The target is a bacterial YbhB/YbcL family Raf kinase inhibitor-like protein.

Target sequence: MTEVLDFQSVPVNLGLAGDKPFAKPDEAECWRKDTVRFQSVDPFTVDFKNESPFATDPIEGAKTNGLYEAVVTVRPDAPDDDHHYPYTLTVGGHTVDPEIVVKKDPTQNGN

Starting nanobody, numbered sequentially along the chain: DVQLVESGGGLVQPGGSLRLSCAASESFFRFFLYAWYRQGPGEQRELVAVIMFDIYKYYADSVKGRFTISRDNAKNMVYLLMSNLRPEDTAVYYCNRDVDDPWGQGTQVTVSS

Structure prediction before any mutation:
Amino acid sequence: MTEVLDFQSVPVNLGLAGDKPFAKPDEAECWRKDTVRFQSVDPFTVDFKNESPFATDPIEGAKTNGLYEAVVTVRPDAPDDDHHYPYTLTVGGHTVDPEIVVKKDPTQNGN
Amino acid sequence: DVQLVESGGGLVQPGGSLRLSCAASESFFRFFLYAWYRQGPGEQRELVAVIMFDIYKYYADSVKGRFTISRDNAKNMVYLLMSNLRPEDTAVYYCNRDVDDPWGQGTQVTVSS
């Protein structure tokens, strides 16, 4: 945590529109070592279909100040060739399949 | 640290209206949810309303139909329009976007005859 050299924070907002779960953005782009912040007003689970770009899988929202969130960091060795990591989002018993996309850091320094 | 500055509170009679404002910096505005919380005397801080981007809005049951959250992307502002106010709405109101951010001083709303 304190050793992170890149402070980019990528929010992913999760919820229900009626009975339809959503992730916004539904294709979240990030770099290695970015912090990804999943936030919702509802309990949620993020369960990666194949491999996870994070050290944690599945990811469950923890209640903090009335919201549910999970803060995770993209692994420094995650494939970053516009690599797509689809996951199943579960909110209120409903599911949708968004994704995380790990892109190559344009500076290409300090992997 | 990001500074979120609350304003617009005041003393109002039951049935009255107030609009609270939350000023946010440009660097954080477009990507985060924003939430209004309130804390009444001797109570824990509670979630009141949430806006995700400019489309998705959520309200606590106690304020649904009376409060409206909105945002103005051009001004980097988040608003809480409070209508038909009741004495139990008396609280310090805070806006926040991230549990890691420090809470501001809030803005006091007092509903009293």
């Amino acid at each position: 945590m304190t050793e992170v050299l890149d402070f980019q924070s990528v929010p992913v907002n999760l919820g229900l529109a009626g009975d339809k779960p959503f992730a916004k953005p539904d294709e979240a782009e990030c770099w290695r070592k970015d912090t990804v912040r999943f936030q919702s007003v509802d309990p949620f689970t993020v369960d990666f279909k194949n491999e996870s770009p994070f050290a944690t899988d599945p990811i469950e929202g923890a209640k903090t100040n009335g919201l549910y969130e999970a803060v995770v960091t993209v692994r420094p060795d995650a494939p970053d060739d516009d690599h797509h990591y689809p996951y199943t989002l579960t909110v209120g018993g409903h599911t949708v399949d968004p994704e995380i996309v790990v892109k190559k850091d344009p500076t290409q320094n300090g992997n | 640290d990001v500074q979120l500055v609350e304003s617009g509170g005041g003393l109002v009679q039951p049935g009255g209206s107030l609009r609270l404002s939350c000023a946010a910096s440009e660097s954080f505005f477009r990507f985060f949810l924003y939430a209004w919380y309130r804390q009444g005397p001797g109570e824990q801080r509670e979630l009141v309303a949430v806006i995700m981007f400019d489309i998705y809005k959520y309200y606590a049951d106690s304020v649904k139909g009376r409060f409206t959250i909105s945002r103005d992307n051009a001004k980097n502002m988040v608003y809480l329009l409070m209508s038909n106010l009741r004495p139990e709405d008396t609280a310090v109101y805070y806006c926040n976007r991230d549990v890691d951010d420090p809470w501001g001083q809030g803005t006091q709303v007092t509903v009293s005859s």

All structures and all shifts in binding described here are computed predictions, and none has been checked by experiment.

## Candidate 1: F32M/Y56F

In the starting binder, F32 of CDR1 rests against the target's P11, and Y56 of CDR2 lies against the target's F22. This candidate swaps the first ring for a flexible methionine and removes the hydroxyl from the second.

The predicted effect is neutral, so the starting design remains the current lead. M32 still meets P11, while F56 keeps F22 and also reaches the target's K24. Elsewhere, binder F28 gains contact with P11 and binder M52 loses the target's S40. Both replacements preserve nonpolar bulk, which may be why the pair is tolerated.

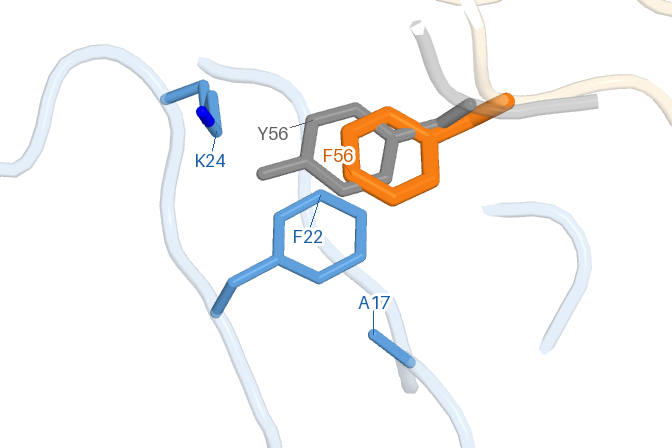
The Y56F change beside target A17, F22 and K24, with the old side chain in gray, the new one in orange and target residues in blue. Throughout, dashed lines are the polar contacts of just the one model drawn; the text follows the consensus of the predictions, so the two can differ.

## Candidate 2: F53W

Binder F53, in CDR2, touches N13 and K24, both on strands of the target. Tryptophan offers a broader ring system and an NH group.

The change is computed to be favorable, and this candidate becomes the current lead. W53 lies against K24, but the packing with N13 is gone, so the contacts alone do not explain the gain. A broad indole is a plausible partner for lysine's long side chain. In later models of the lead, W53 also forms a hydrogen bond to N13, which a phenylalanine side chain cannot do.

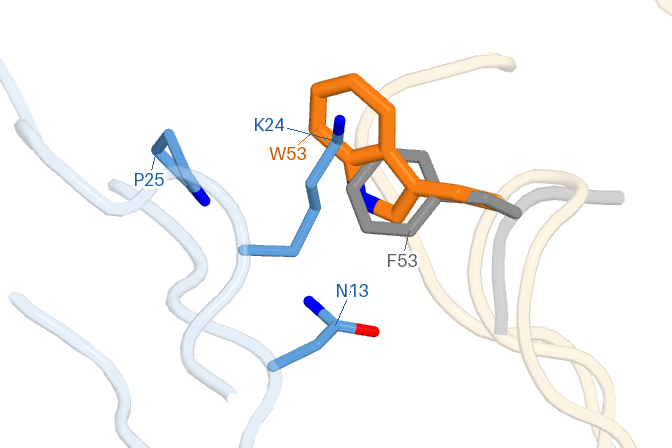
The F53W change with target N13, K24 and P25.

## Candidate 3: R30E/F32Y

Both changes fall in CDR1. Binder R30, which has no lasting contact with the target, has its charge reversed, and F32, which sits against target P11, acquires a hydroxyl.

This candidate is expected to be a stronger binder and takes over as the current lead, carrying W53, E30 and Y32. The contacts look much as before: E30 stays clear of the target and Y32 stays on P11. They offer no explanation for the improvement, and because the changes arrive together, neither can be given the credit.

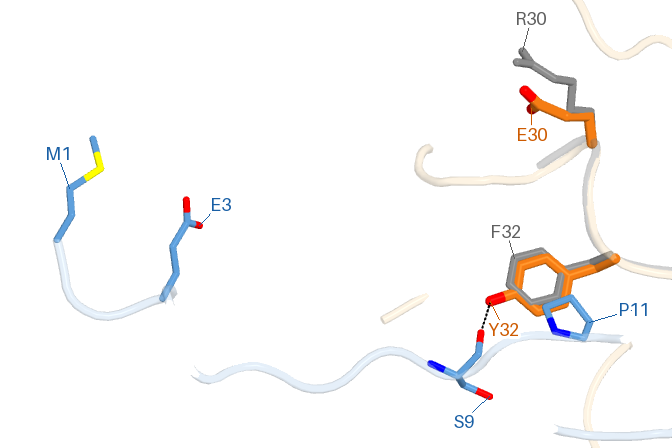
The R30E and F32Y changes with target M1, E3, S9 and P11.

## Candidate 4: Y32W

Binder Y32, whose partner is target P11, is enlarged to tryptophan.

The modelled interface improves, and the current lead now holds E30, W32 and W53. W32 retains P11 and extends to the target's S9 and R37, while binder D98 gains a hydrogen bond to target Q39. Aromatic faces sit well against both proline rings and arginine side chains. The likely advantage of the indole is that it spans these neighboring strand residues, where phenylalanine, methionine and tyrosine reach only the proline.

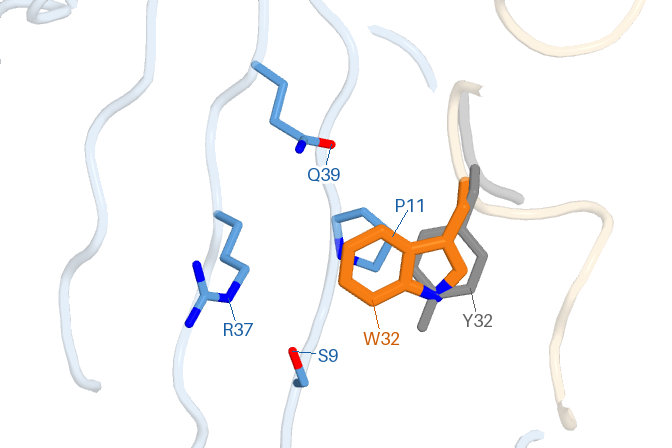
The Y32W change with target S9, P11, R37 and Q39.

## Candidate 5: F31N/R97N

Binder F31, in CDR1, only grazes the target's P11 and N13. Binder R97, in CDR3, makes a backbone hydrogen bond to target Q39. Both become asparagine.

The predicted effect is strongly negative, and the lead is kept. N31 still brushes P11 and N97 preserves the backbone bond, so little seems to happen at the changed sites. The losses appear elsewhere: binder L33 and W53 let go of target N13, and binder M52 leaves target L14. This suggests that the loops settle differently on the target, although this pair alone cannot show which change is responsible.

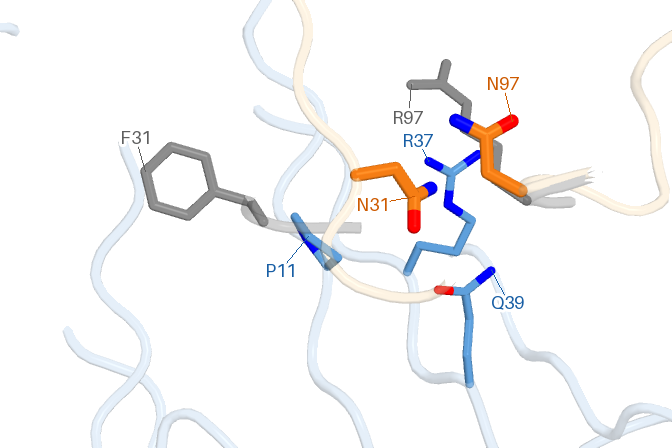
The F31N and R97N changes with target P11, R37 and Q39, the old binder being superimposed on the new pose.

## Candidate 6: L33Y

Binder L33, in CDR1, fits against the target's strand residues N13 and Q39. Tyrosine puts a longer, rigid side chain with a polar tip in its place.

The change is computed to be highly unfavorable and is dropped. Y33 contacts Q39 and L67 and forms a hydrogen bond to E69 on the target, but it gives up N13. The backbone bond from binder R97 to Q39 disappears, as does the contact of binder M52 with target L14. The ring probably cannot occupy leucine's space without displacing its neighbors, and the new hydrogen bond does not make up for that.

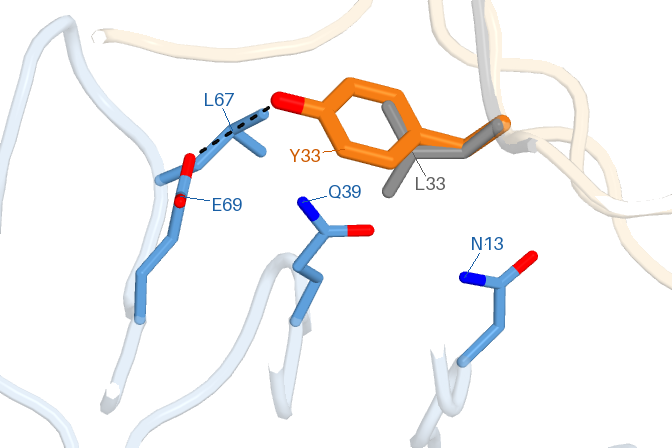
The L33Y change with target N13, Q39, L67 and E69.

## Candidate 7: D98Y/D100E

Binder D98 and D100, in CDR3, each form a salt bridge with target R37, and both lie near the like charge of target E69. D98 also rests against R37 and hydrogen-bonds to Q39. One acid becomes aromatic and the other is lengthened.

The modelled interface deteriorates sharply, leaving the lead in place. Y98 lies against R37 and E69 and hydrogen-bonds to R37, while E100 only skims the arginine. The salt bridges and the bond to Q39 are lost, along with the contacts of binder L33 and W53 with N13 and of binder I55 with F22. Charge pairing with R37 appears to be worth more than relief from the repulsion of E69.

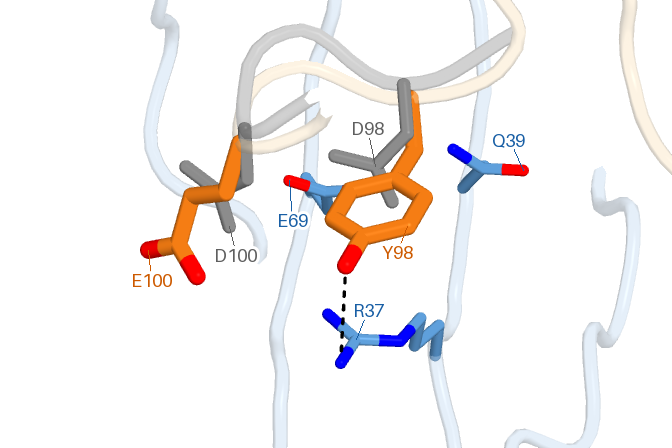
The D98Y and D100E changes with target R37, Q39 and E69.

## Candidate 8: F28N

Binder F28, in CDR1, leans on L5 in a loop near the target's N terminus. Asparagine is smaller and polar.

The predicted effect is negligible, and the lead stays as it is. N28 has no persistent partner on the target. Since the hydrophobic contact can be removed at no evident cost, it is probably peripheral. A residue can touch the target without contributing much.

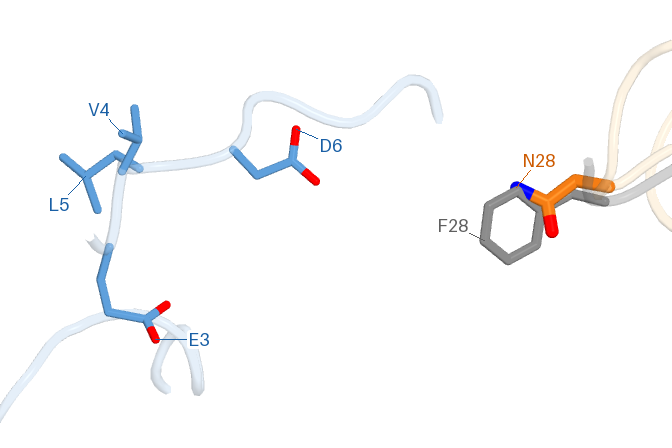
The F28N change with target E3, V4, L5 and D6.

## Candidate 9: Y56N/R97G

In the current lead, binder Y56 contacts the target's F22 and V41, and binder R97 makes its backbone bond to Q39. This candidate replaces the ring with a small amide and removes the arginine side chain entirely.

It is expected to be a much weaker binder and is set aside. The prediction finds no reliable placement on the target, so new contacts cannot be described. Asparagine would cover less of the hydrophobic patch, and glycine could loosen the base of CDR3. Either or both may be responsible.

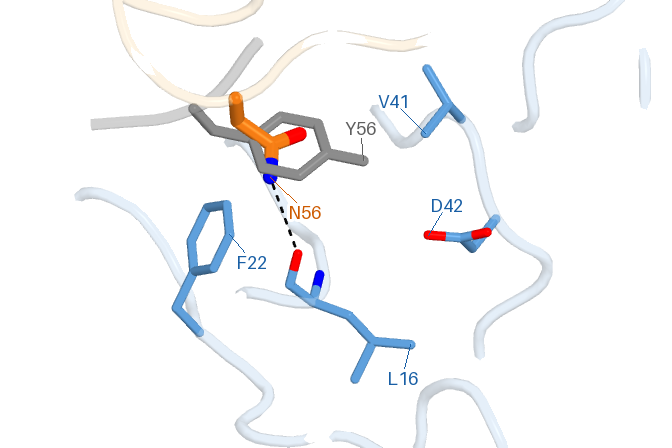
The Y56N change with target L16, F22, V41 and D42.

## Candidate 10: L33W

Binder L33, lying against target N13 and Q39, now becomes tryptophan, the largest side chain.

The predicted effect is severely negative, so leucine stays. The binder's position on the target becomes too uncertain to interpret. Crowding is a reasonable inference, given the result with tyrosine. A side chain that suits position 32 need not suit the position next to it.

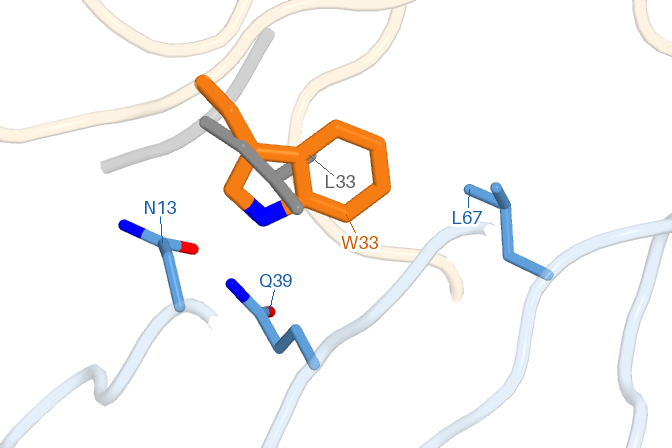
The L33W change with target N13, Q39 and L67.

## Candidate 11: L33I

Isoleucine has the same size and nonpolar character as binder L33, but branches closer to the backbone. It takes leucine's place beside target N13 and Q39.

Here the modelled interface deteriorates greatly, and the lead is retained. I33 keeps Q39 but loses N13. In CDR2, M52 loses target L14, W53 its hydrogen bond to N13, and I55 its contact with F22. Excess size cannot explain this result, so the site seems to depend on leucine's particular shape.

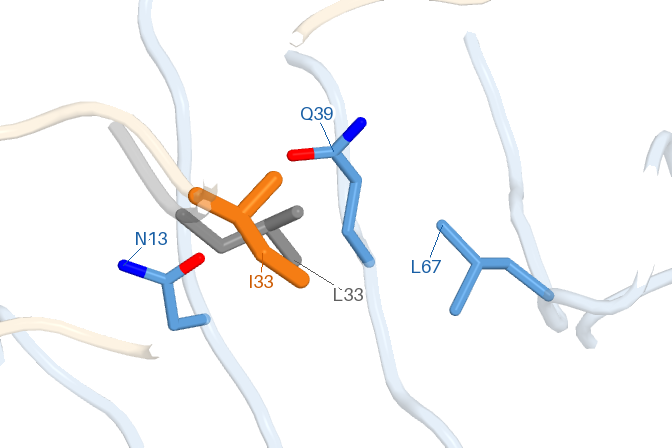
The L33I change with target N13, Q39 and L67.

## Candidate 12: L33R

This change replaces binder L33, the neighbor of target N13 and Q39, with a long, positively charged arginine.

The candidate is expected to be a far weaker binder and is not carried forward. Yet R33 is well connected: it lies along Q39 and L67, makes backbone-mediated hydrogen bonds with Q39, S40 and Y68, and forms a salt bridge with E69. It no longer touches N13, and binder L47 and M52 lose target G66 and L14, respectively. Burying a charged group costs favorable interactions with water, which the new bonds may not repay. Across the replacements at position 33, the simplest reading is that none reproduces leucine's fit.

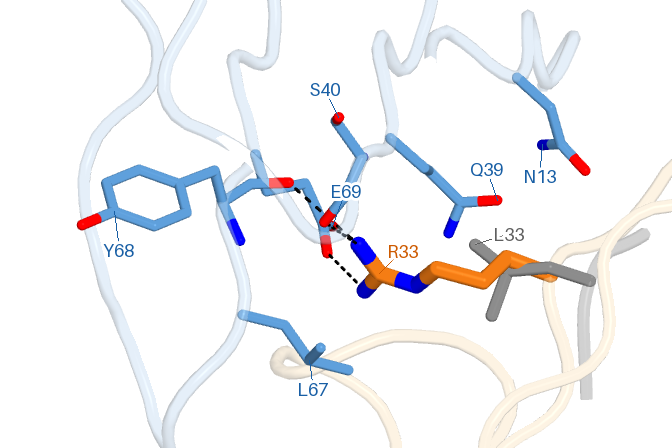
The L33R change with target N13, Q39, S40, L67, Y68 and E69.

## Candidate 13: E30G

Binder E30 makes no sustained contact with the target. Glycine removes its charge and gives the CDR1 backbone more freedom.

The change is computed to be strongly unfavorable, and E30 is kept. G30 does not engage the target either, but its surroundings shift. Binder F31 gains a backbone hydrogen bond to N13 and contacts with K24 and P25, while binder L33 and W53 lose N13 and M52 loses L14. Position 30 may therefore act indirectly, through loop shape or charge.

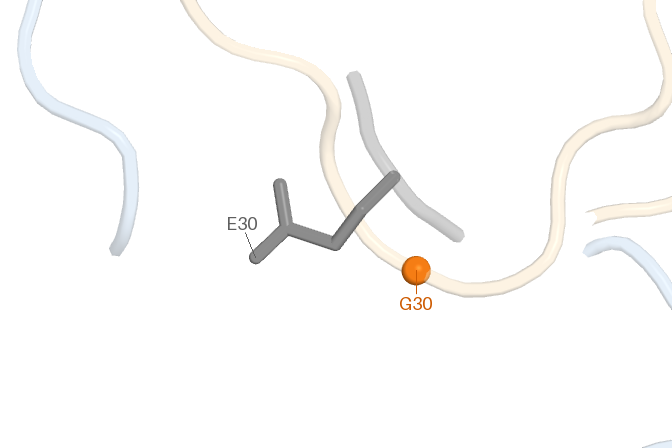
The E30G change, with the old binder superimposed on the new pose and no target residue near enough to be drawn.

## Candidate 14: I55V/Y56N

In CDR2, binder I55 lies against target F22 and K24, and Y56 against F22 and V41. Both side chains are made smaller.

The predicted effect is large and negative, so the lead is unchanged. V55 falls away from the target, and N56 only brushes L16, A17 and F22. Binder L33 and W53 lose N13, and D98 loses its bond to Q39. Reduced nonpolar cover over F22 is a likely cause. Both candidates containing Y56N fare poorly, whereas the one with Y56F holds steady, which points to the ring, though no candidate changes position 56 alone.

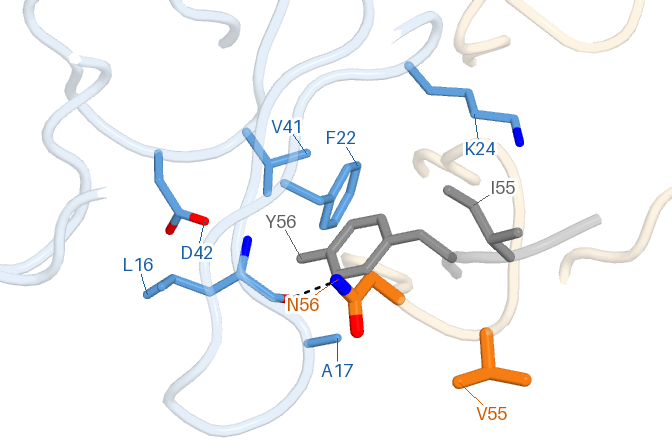
The I55V and Y56N changes with target L16, A17, F22, K24, V41 and D42.

## Candidate 15: D100M

Binder D100 pairs with target R37 while sitting close to the negative E69. Methionine removes the charge.

This candidate is expected to bind about as well as the current lead, which stays. M100 makes only glancing contact with R37, and binder D98 loses its hydrogen bond to Q39 but keeps its salt bridge. The lost attraction and the relieved repulsion may roughly cancel. This makes D98Y the likelier source of trouble in candidate 7, although neither change there is tested alone.

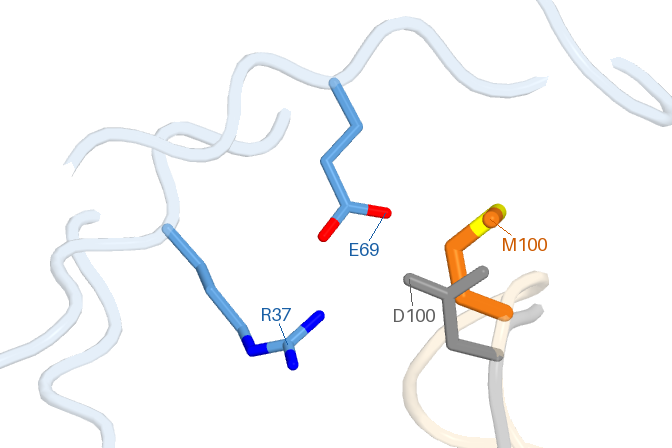
The D100M change with target R37 and E69.

## Candidate 16: F31V

Binder F31, in light contact with target P11 and N13, is reduced to a small, branched valine.

The modelled interface neither improves nor deteriorates appreciably, and the change is not adopted. V31 settles against P11. The phenyl ring apparently supplies little that a smaller side chain cannot.

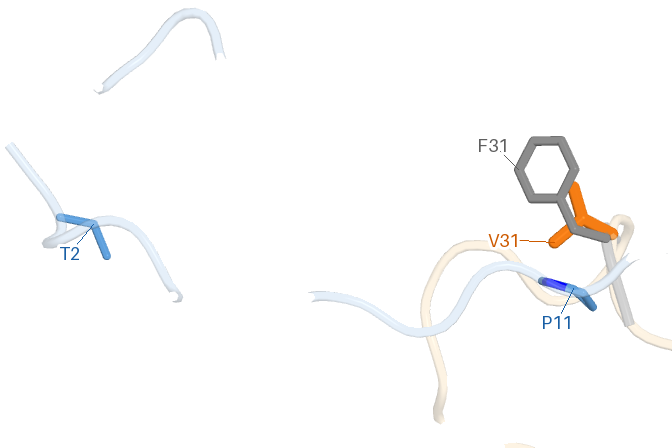
The F31V change with target T2 and P11.

## Candidate 17: F31N

Binder F31, at the fringe of target P11 and N13, becomes asparagine, this time with R97 intact.

The change is computed to be neutral, and the lead keeps F31. N31 grazes the same residues. The large predicted loss in candidate 5 therefore points to R97N, alone or in combination. Because R97 binds through its backbone, its side chain may matter by supporting the binder's own loop arrangement.

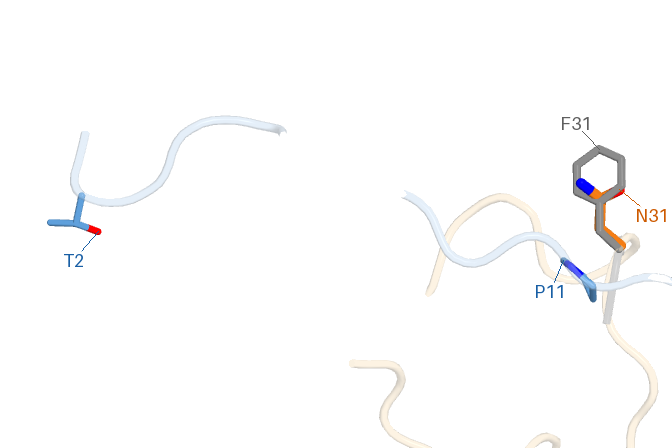
The F31N change with target T2 and P11.

## Candidate 18: V50T

Binder V50, in CDR2, meets V41 in a target loop. Threonine has nearly the same shape, with a hydroxyl in place of a methyl group.

The predicted effect is strongly negative, and valine is retained. T50 still touches V41, and binder F31 and L33 gain backbone hydrogen bonds to N13. However, the L33 packing and W53 hydrogen bond with N13 are lost, as is the contact of binder I55 with F22. A hydroxyl is probably poorly satisfied against a nonpolar valine, and the disturbance seems to spread.

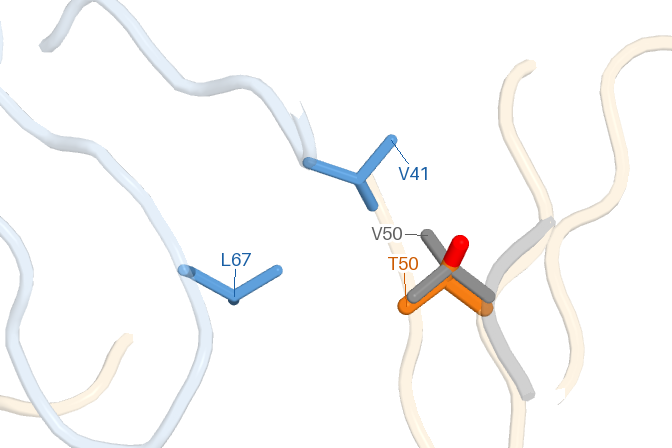
The V50T change with target V41 and L67.

## What this target wants

The best design is candidate 4, which differs from the start by R30E/F32W/F53W. It is expected to be a much stronger binder, and its interface is predicted with confidence.

Final sequence: DVQLVESGGGLVQPGGSLRLSCAASESFFEFWLYAWYRQGPGEQRELVAVIMWDIYKYYADSVKGRFTISRDNAKNMVYLLMSNLRPEDTAVYYCNRDVDDPWGQGTQVTVSS

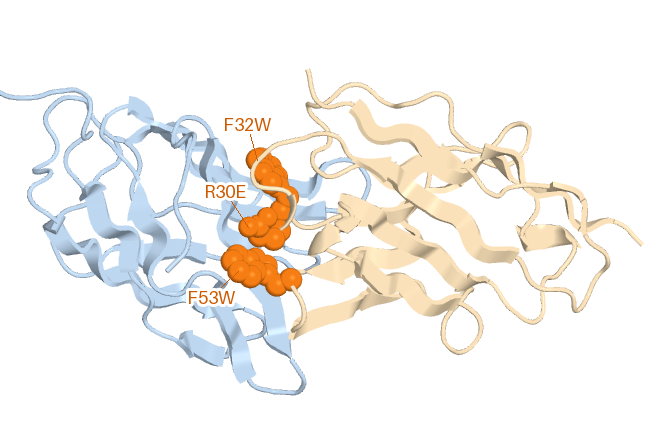
The whole final complex, with the target in pale blue, the binder in pale orange and side chains that differ from the start as orange spheres.

The predictions favor tryptophan at binder position 32, spanning target S9, P11 and R37, and at position 53, beside target K24 and N13. Position 33 prefers leucine against N13 and Q39. The target's hydrophobic F22 and V41 call for nonpolar cover: valine at 50 and, on less direct evidence, isoleucine at 55 and a ring at 56. In CDR3, the predictions support keeping R97 and pairing D98 with target R37, though both conclusions rest on combined changes.

Binder M52, Y58 and V99, with framework Y37 and L47, also contact the target, but their preferences are untested. Positions 28, 31 and 100 tolerate the single changes tried.

The predictions argue against enlarging, rebranching or charging position 33, placing polar groups on the F22 and V41 patch, and putting glycine at position 30. New hydrogen bonds or salt bridges are no guarantee of a predicted gain, especially when the binder's existing contacts around target N13 and L14 are given up.